# Substitutions in a minibinder against a Burkholderiales phage tail assembly protein

The target was a phage tail assembly protein from Burkholderiales, or possibly one domain of it.

Target sequence: MEPITHTLKHPVELKNKDGDVIETITELQLKRFKGADIRAIGNAKSKGEGEMMAVMISRSAGIPPSTFDQLDGEDVTEVGVLVAGFIGGALQIGVT

Starting binder sequence: SEELEDAFFSMVERLFRAARRRGMSASRALQRLLFGYVYLVLFGDPEEAERAIEEVREELRRAGFLSDEEAERKLEELREELRRVVREARARAS

The two are predicted to dock like this:
């Protein structure tokens, strides 16, 4: 599947240490996951859903955690749903 | 399962459309649906997935967000598809 372009409802301003805006992010390019990304998402489970969301989105969008931390909650949820679609394919059934 | 994925993301699309029509956020319900899918597909945990579907139902009621009849019907379809897929997967593993 080709990458998905998602337009942020709340753009993110990236600033240098002097506080100057050096970039404004208005959209994310969301890529499918490789095995390493899936492993990272799985490893985040013990830290909670917030950490899983952060890993899923950061890995798909190719953004650092500091940029993820600045995303509006509405954009986080919408992007999270989109990238969750990249996990599909193999169904694992729990032993319980 | 293509049918189960279609059911989950059809419900996602319905929630997005309804939120836009009402000028409201559906974030809590969408997060529950999202993690229900993740728990099922990635972690193989159908009990957590079913619990997540029930939480979506509760969030819709609390928010007054959608027609209960439409949402209830679609959530029930999703739950039945989940159970069908789990049953089939367990039959193959035996």
């Amino acid at each position: 599947m080709e990458p998905i372009t998602h337009t942020l409802k709340h753009p993110v301003e990236l600033k240098n240490k002097d506080g100057d805006v050096i970039e404004t992010i208005t959209e994310l390019q969301l890529k499918r996951f490789k095995g390493a990304d899936i492993r990272a998402i799985g490893n985040a489970k013990s830290k909670g859903e917030g950490e899983m969301m952060a890993v899923m989105i950061s890995r798909s969008a190719g953004i650092p955690p500091s940029t993820f931390d600045q995303l509006d909650g509405e954009d986080v949820t919408e992007v999270g749903v989109l990238v969750a679609g990249f996990i599909g394919g193999a169904l694992q059934i729990g032993v319980t | 399962s293509e049918e189960l994925e279609d059911a989950f993301f059809s419900m996602v699309e319905r929630l997005f459309r309804a939120a836009r029509r009402r000028g409201m956020s559906a974030s809590r319900a969408l997060q529950r649906l999202l993690f229900g899918y993740v728990y099922l597909v990635l972690f193989g945990d159908p009990e957590e997935a079913e619990r997540a579907i029930e939480e979506v139902r509760e969030e819709l009621r609390r928010a007054g967000f959608l027609s209960d009849e439409e949402a209830e019907r679609k959530l029930e379809e999703l739950r039945e598809e989940l159970r069908r897929v789990v049953r089939e997967a367990r039959a193959r593993a035996s």

Every structure and binding outcome described here was computed rather than measured.

1. The first candidate carried Glu5Arg, Arg32Lys and Tyr39Ser, and computationally it bound more favorably than the starting design. On binder helix 2, Tyr39 had hydrogen-bonded to target Glu49 and rested against target Met52, whereas the much smaller serine lay against target Lys45. Lys32 preserved a salt bridge to target Glu49, and position 5, on helix 1, still only grazed the target. The binder also shifted, bringing its Val38 onto target Met52. Removing a bulky ring may have allowed this, but no substitution was tested alone. The candidate became the reference, the design on which the next was built and against which it was judged.

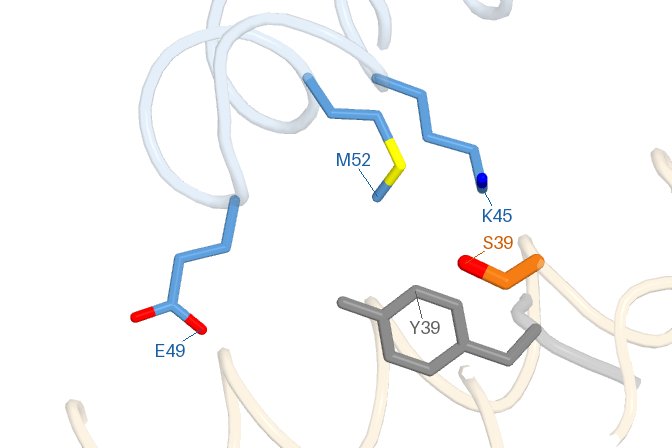
Binder Tyr39Ser near target Lys45, Glu49 and Met52, with the old side chain gray, the new one orange and target residues blue. Each close-up shows one of several predicted models, with close polar atoms joined by dashes; the description keeps to bonds found in a majority of the models.

2. With Ser27Asp and Leu34Val on binder helix 2, predicted affinity increased. Aspartate retained the serine's hydrogen bond to target Thr77 and added packing against it, while valine reached the same target residues as leucine: Met53, Gly80 and Val81. Binder Gln31 also regained a hydrogen bond to Thr77 that the first candidate had lost. A better fit around that threonine plausibly helped, and both substitutions were carried forward.

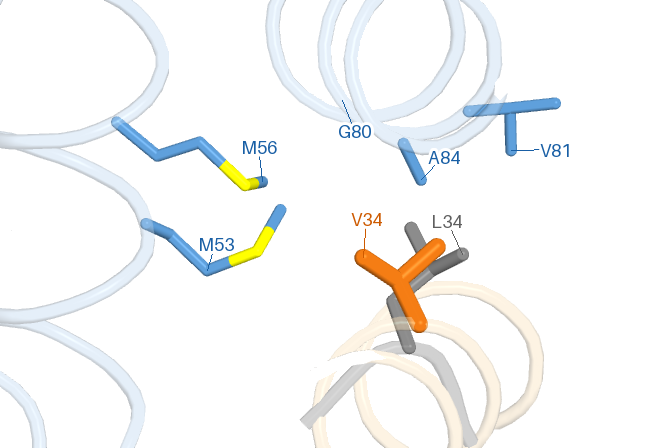
Binder Leu34Val among target Met53, Met56, Gly80, Val81 and Ala84.

3. For Lys32Gln with Gly44Arg, the prediction was much poorer binding. No reliable placement of the binder emerged. Neutral glutamine could not have reproduced the salt bridge from Lys32 to target Glu49, and arginine may have strained the loop where Gly44 had sat without a consistent target contact. Either could have been responsible.

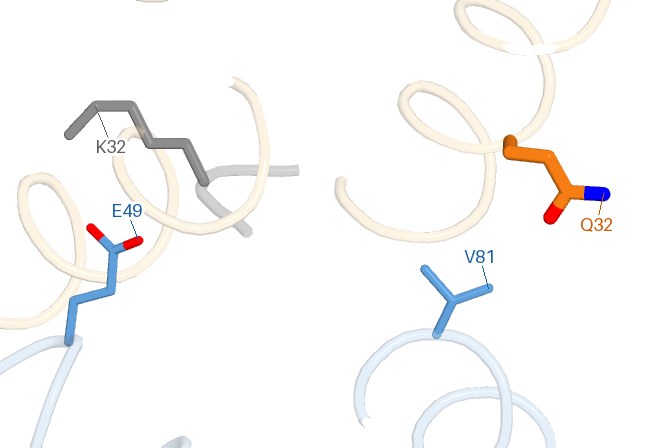
Binder Lys32Gln, overlaid on the earlier design's pose, with target Glu49 and Val81.

4. The binder carrying Tyr37His on helix 2 was computed to bind far less favorably than the reference. Tyrosine had packed against target Ala84 and Ile87 and hydrogen-bonded to the Ile87 backbone. Histidine kept the bond and the Ala84 contact but lost the Ile87 packing. Preserving the hydrogen bond was therefore not enough, and the smaller, more polar ring may have suited this nonpolar patch less well.

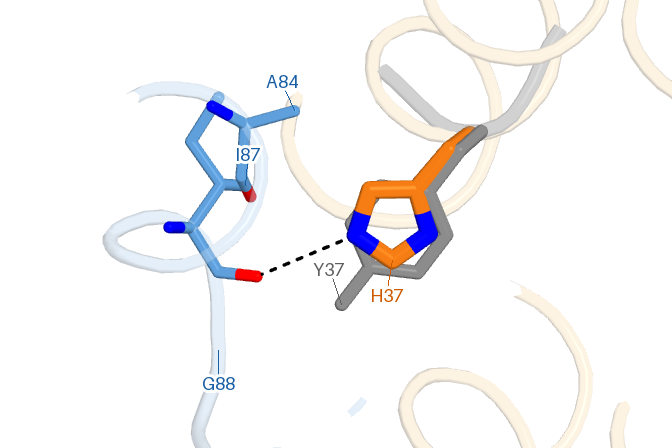
Binder Tyr37His beside target Ala84, Ile87 and Gly88.

5. With Tyr37Arg at the same position, predicted affinity fell sharply. The complex could not be modelled with confidence, so the arginine's contacts were unknown. Taken with the histidine result, this suggested that the surface at target Ala84 and Ile87 preferred a large aromatic side chain to a more polar or charged one. Tyr37 stayed.

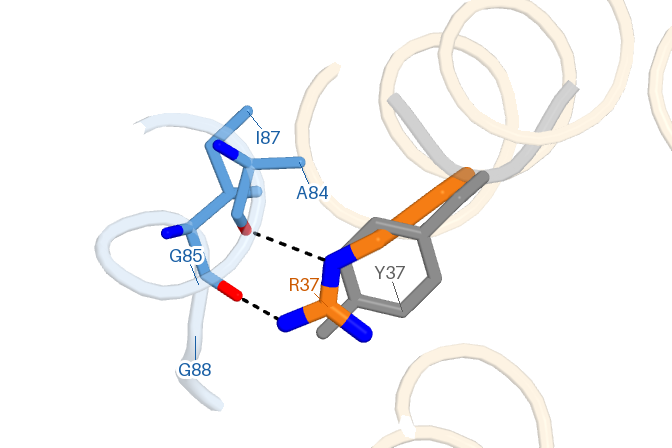
Binder Tyr37Arg with target Ala84, Gly85, Ile87 and Gly88.

6. The verdict on Ser39Asn was poorer predicted binding. Asparagine still lay against target Lys45, as serine had, and even added a hydrogen bond to it. However, binder Phe35 lost its packing with that lysine, and binder Gln31 lost its packing with target Met53. The larger side chain may have disturbed its neighbors' fit by more than one new hydrogen bond could repay.

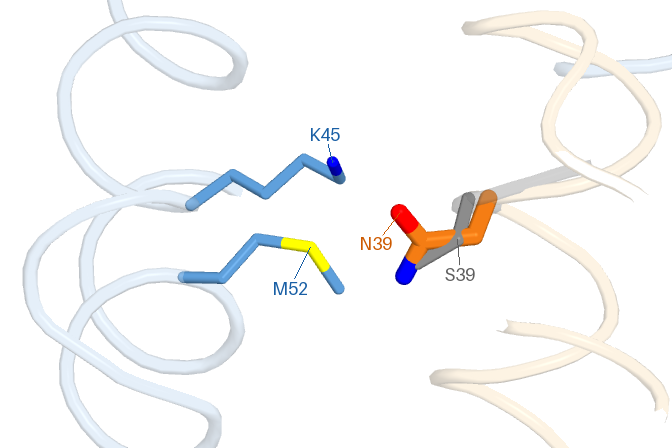
Binder Ser39Asn near target Lys45 and Met52.

7. Computationally, the binder carrying Leu42Ala, near the end of helix 2, bound more favorably than the reference. Leucine had touched target Ile38 and Ile87, while alanine touched only Ile87. Binder Tyr37 also lost its packing and hydrogen bond with Ile87, so those contacts were not indispensable. These losses did not explain the gain, although leucine may have been too bulky for the site. This candidate became the reference.

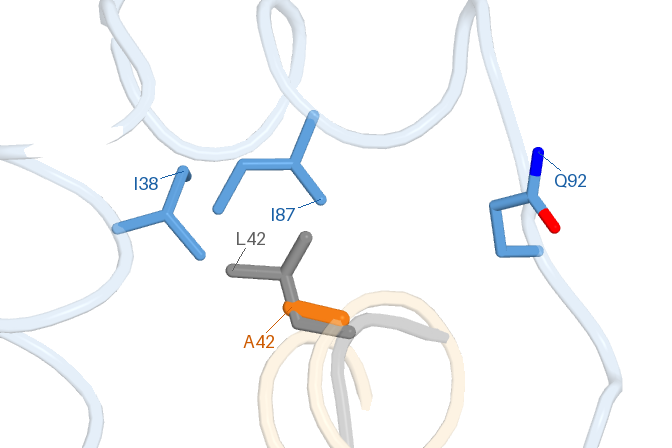
Binder Leu42Ala with target Ile38, Ile87 and Gln92.

8. The next candidate combined Ser1Lys, Arg5Met and Ala42Gly, and its predicted affinity dropped steeply. Position 1 remained disengaged, and Met5 gained packing against target Gly88. Gly42 only brushed target Ile87, and binder Val41 lost its packing there too. Glycine lacks alanine's methyl group and tends to destabilize helices, so position 42 may have been trimmed too far, though that substitution was not isolated.

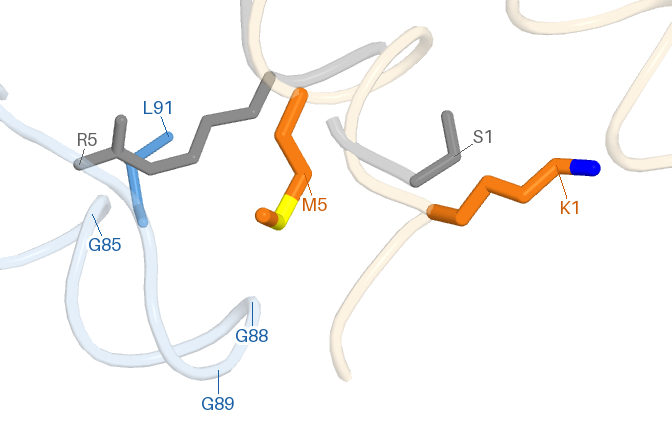
Binder Arg5Met and Ser1Lys, shown with target Gly85, Gly88, Gly89 and Leu91.

9. For Val38Arg, Ser39Thr and Gly44Tyr together, the computed result was much weaker binding. No dependable arrangement of the two proteins was found. In the reference, Val38 on helix 2 had nestled among target Met52, Ala84 and Ile87, a nonpolar site where a long, charged arginine would probably be costly. A branched threonine beside target Lys45, or the loss of the loop glycine, could also have contributed.

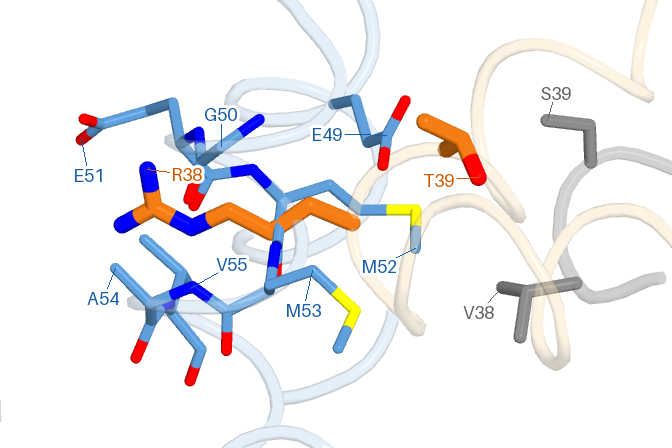
Binder Val38Arg and Ser39Thr, overlaid on the earlier design's pose, with target residues Glu49 through Val55.

10. The binder carrying Ala52Leu on helix 3 was modelled as binding far less favorably than the reference. Alanine had made no lasting target contact, and leucine only skimmed target Glu49. Meanwhile, binder Ser39 lost its packing with target Lys45, and binder Phe16 gained packing with target Thr77. The extra bulk may have displaced the binding helices, but the contacts alone did not account for so large a loss.

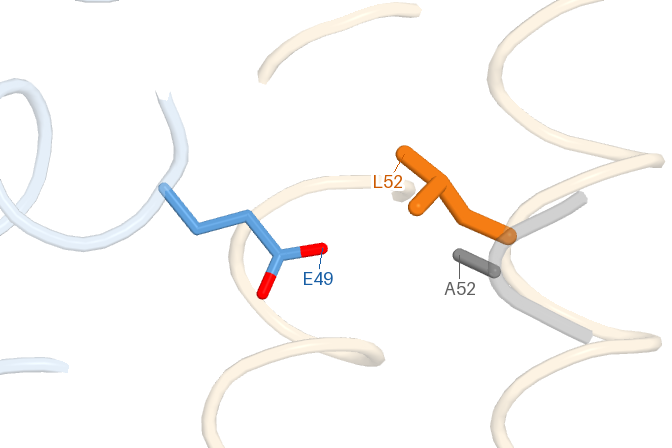
Binder Ala52Leu near target Glu49.

11. With Glu50Ala on helix 3 and Arg79Glu on helix 4, expected affinity decreased. Neither binder position consistently touched the target before or after, so the contacts offered no explanation. Altered charge interactions within the binder were one possibility.

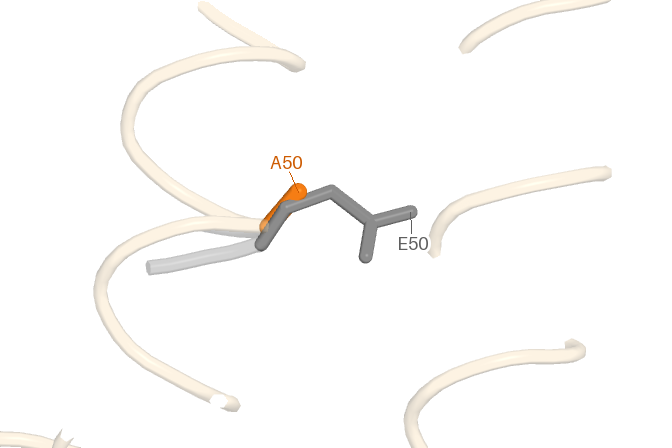
Binder Glu50Ala, with no target residue close enough to draw.

12. The outcome for Ser1Trp, Val34Met and Phe43Tyr was much poorer predicted binding. Met34 kept target Met53 but lost the valine's packing with target Gly80 and Val81. At the end of helix 2, Tyr43 added hydrogen bonds to the backbone of target Ile38 and Gly42 but lost the phenylalanine's contact with target Ile41. The hydrogen bond from binder Gln31 to target Thr77 and a salt bridge from binder Asp45 to target Lys45 also disappeared. Trp1 made no regular contact, so the two enlarged interface residues seemed the likelier causes.

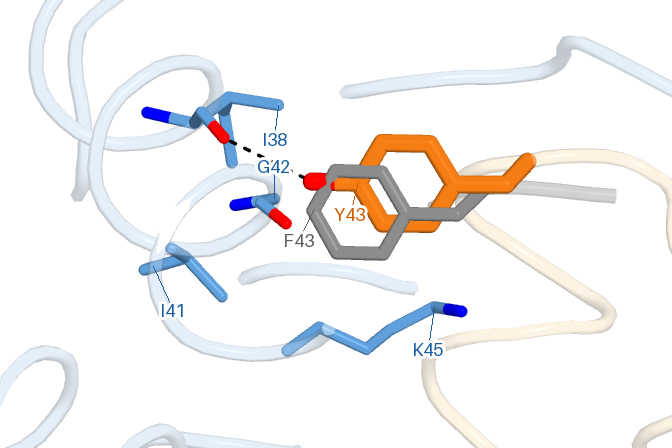
Binder Phe43Tyr among target Ile38, Ile41, Gly42 and Lys45.

13. Computationally, the binder carrying Val85Met on helix 4 bound much less favorably than the reference. Neither side chain made a persistent target contact, leaving the result unexplained at the interface. The longer methionine may have disturbed the packing of the binder's own helices.

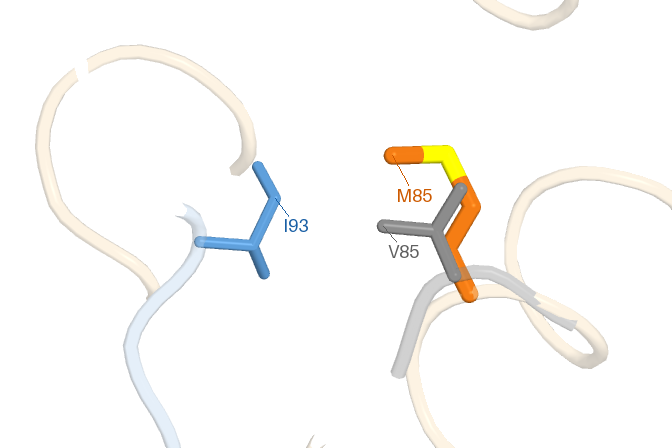
Binder Val85Met with target Ile93.

14. With Gln31Glu on helix 2, predicted affinity fell. Glutamine had packed against target Met53 and hydrogen-bonded to target Thr77. Glutamate lost both interactions and lay against target Glu49, while binder Val34 lost contact with target Gly80. Although similar in shape to glutamine, glutamate is negatively charged and lacks the amide's hydrogen-bond donor, so repulsion and the missing bond were both plausible causes.

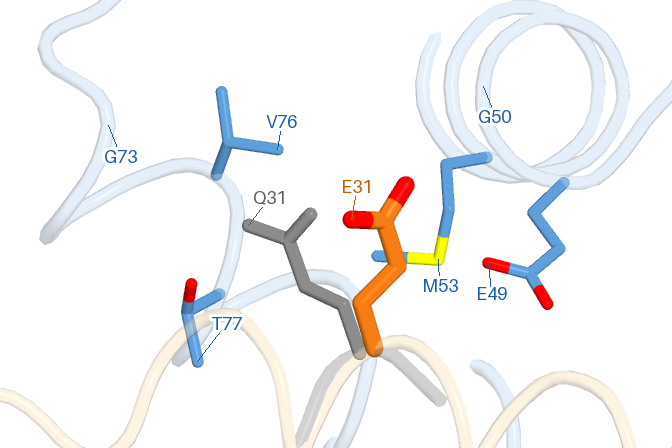
Binder Gln31Glu with target residues including Glu49, Met53 and Thr77.

15. For Val38Tyr, Gly44Ser and Arg92Trp, the prediction was far weaker binding. No trustworthy model of the complex resulted. Tyrosine may have overfilled the space that Val38 had occupied between target Met52, Ala84 and Ile87, whereas binder positions 44 and 92 had not been steadily engaged. Still, this candidate shared the loss of Gly44 with candidates 3 and 9, so disruption of that loop was also a reasonable explanation.

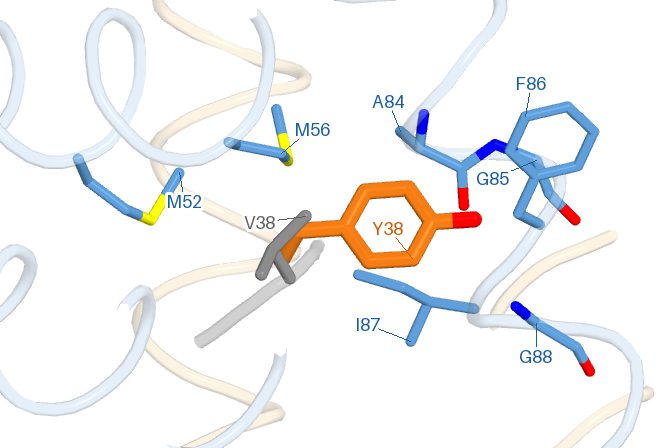
Binder Val38Tyr, overlaid on the earlier design's pose, with target residues including Met52, Met56, Ala84 and Ile87.

16. The binder carrying Arg5Val, Phe9Met and Leu30Ile was computed to bind less favorably than the reference. On helix 1, Val5 gained packing with target Gly88 and Ala90, while Met9 kept target Val81 but lost target Gly85. Ile30 touched target Thr77, as leucine had. A flat aromatic ring can cover the backbone exposed at a glycine, so losing Phe9 may have outweighed the added contacts, though the effects could not be separated.

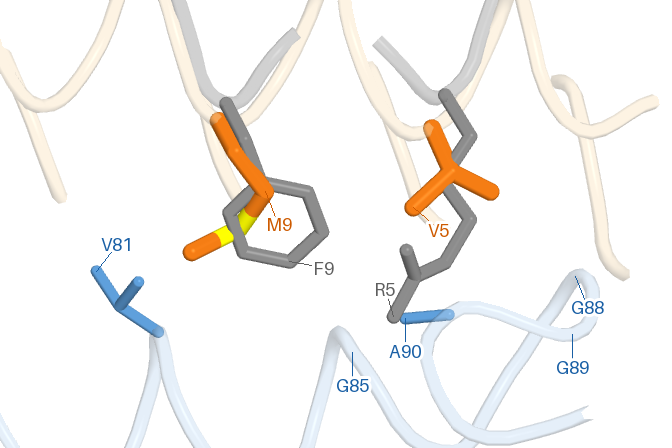
Binder Arg5Val and Phe9Met with target residues including Val81, Gly85, Gly88 and Ala90.

17. With Phe35Ala, Val41Ile and Asp45Glu, predicted affinity decreased greatly. Ala35 still reached target Glu49 and Met52 but no longer target Lys45. Ile41 kept target Ile87 and exchanged target Leu91 for Gly88, while Glu45 in the binder's loop kept the salt bridge to target Lys45 but lost its packing there. Binder Ser39 also lost that lysine, and binder Val34 lost target Gly80. Thinner packing around the lysine may have been the shared cost.

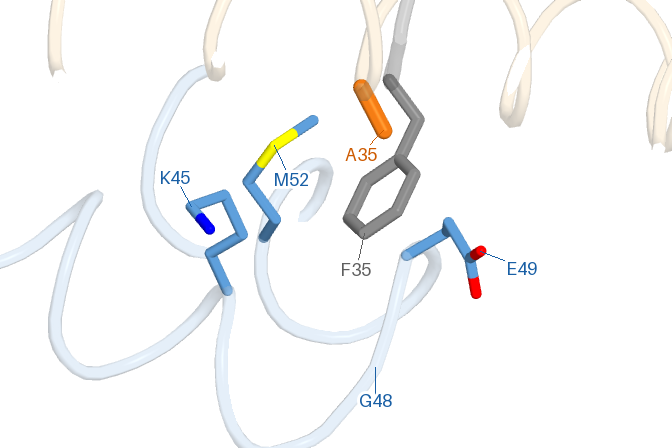
Binder Phe35Ala near target Lys45, Gly48, Glu49 and Met52.

The best design overall was candidate 7, which was predicted to bind far better than the starting design and had a confidently modelled interface. It carried Glu5Arg, Ser27Asp, Arg32Lys, Leu34Val, Tyr39Ser and Leu42Ala.

Final binder sequence: SEELRDAFFSMVERLFRAARRRGMSADRALQKLVFGYVSLVAFGDPEEAERAIEEVREELRRAGFLSDEEAERKLEELREELRRVVREARARAS

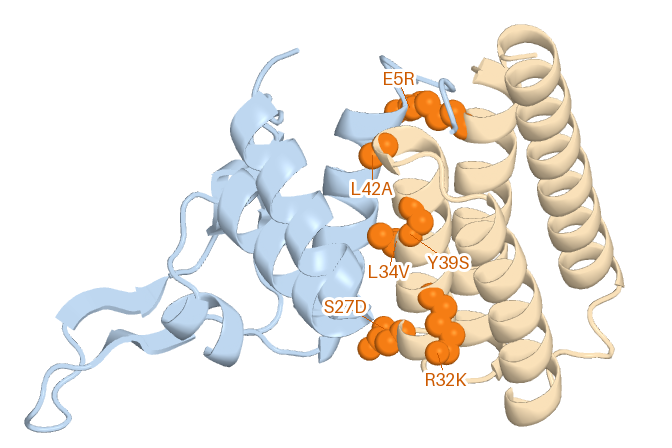
The whole final complex, with the target pale blue, the binder pale orange and side chains that differ from the start as orange spheres.

The predictions favored an interface carried by binder helix 2, with compact nonpolar side chains along its contact face: Val34 against target Met53, Gly80 and Val81, Val38 against target Met52, Ala84 and Ile87, and Val41 and Ala42 against target Ile87. Aromatic residues surrounded these, with Phe35 over target Lys45, Glu49 and Met52, Tyr37 on target Ala84, Phe43 near target Ile38 and Ile41, and Phe9 from helix 1 across target Val81 and Gly85. Among polar positions, the favored design had Asp27 and Gln31 hydrogen-bonded to target Thr77, Lys32 paired with target Glu49, and a small Ser39 and acidic Asp45 beside target Lys45.

Single substitutions gave the clearest evidence, with the predictions favoring glutamine at binder position 31, tyrosine at 37, serine at 39 and alanine at 42. They argued against placing a negative charge at 31, close to target Glu49, and against enlarging binder Ala52 or Val85, even though neither was a regular contact. Less certainly, because the substitutions came in groups, they also disfavored bulk at binder positions 34 and 38, glycine at 42, removal of the rings at 9 and 35, and replacement of the loop's Gly44.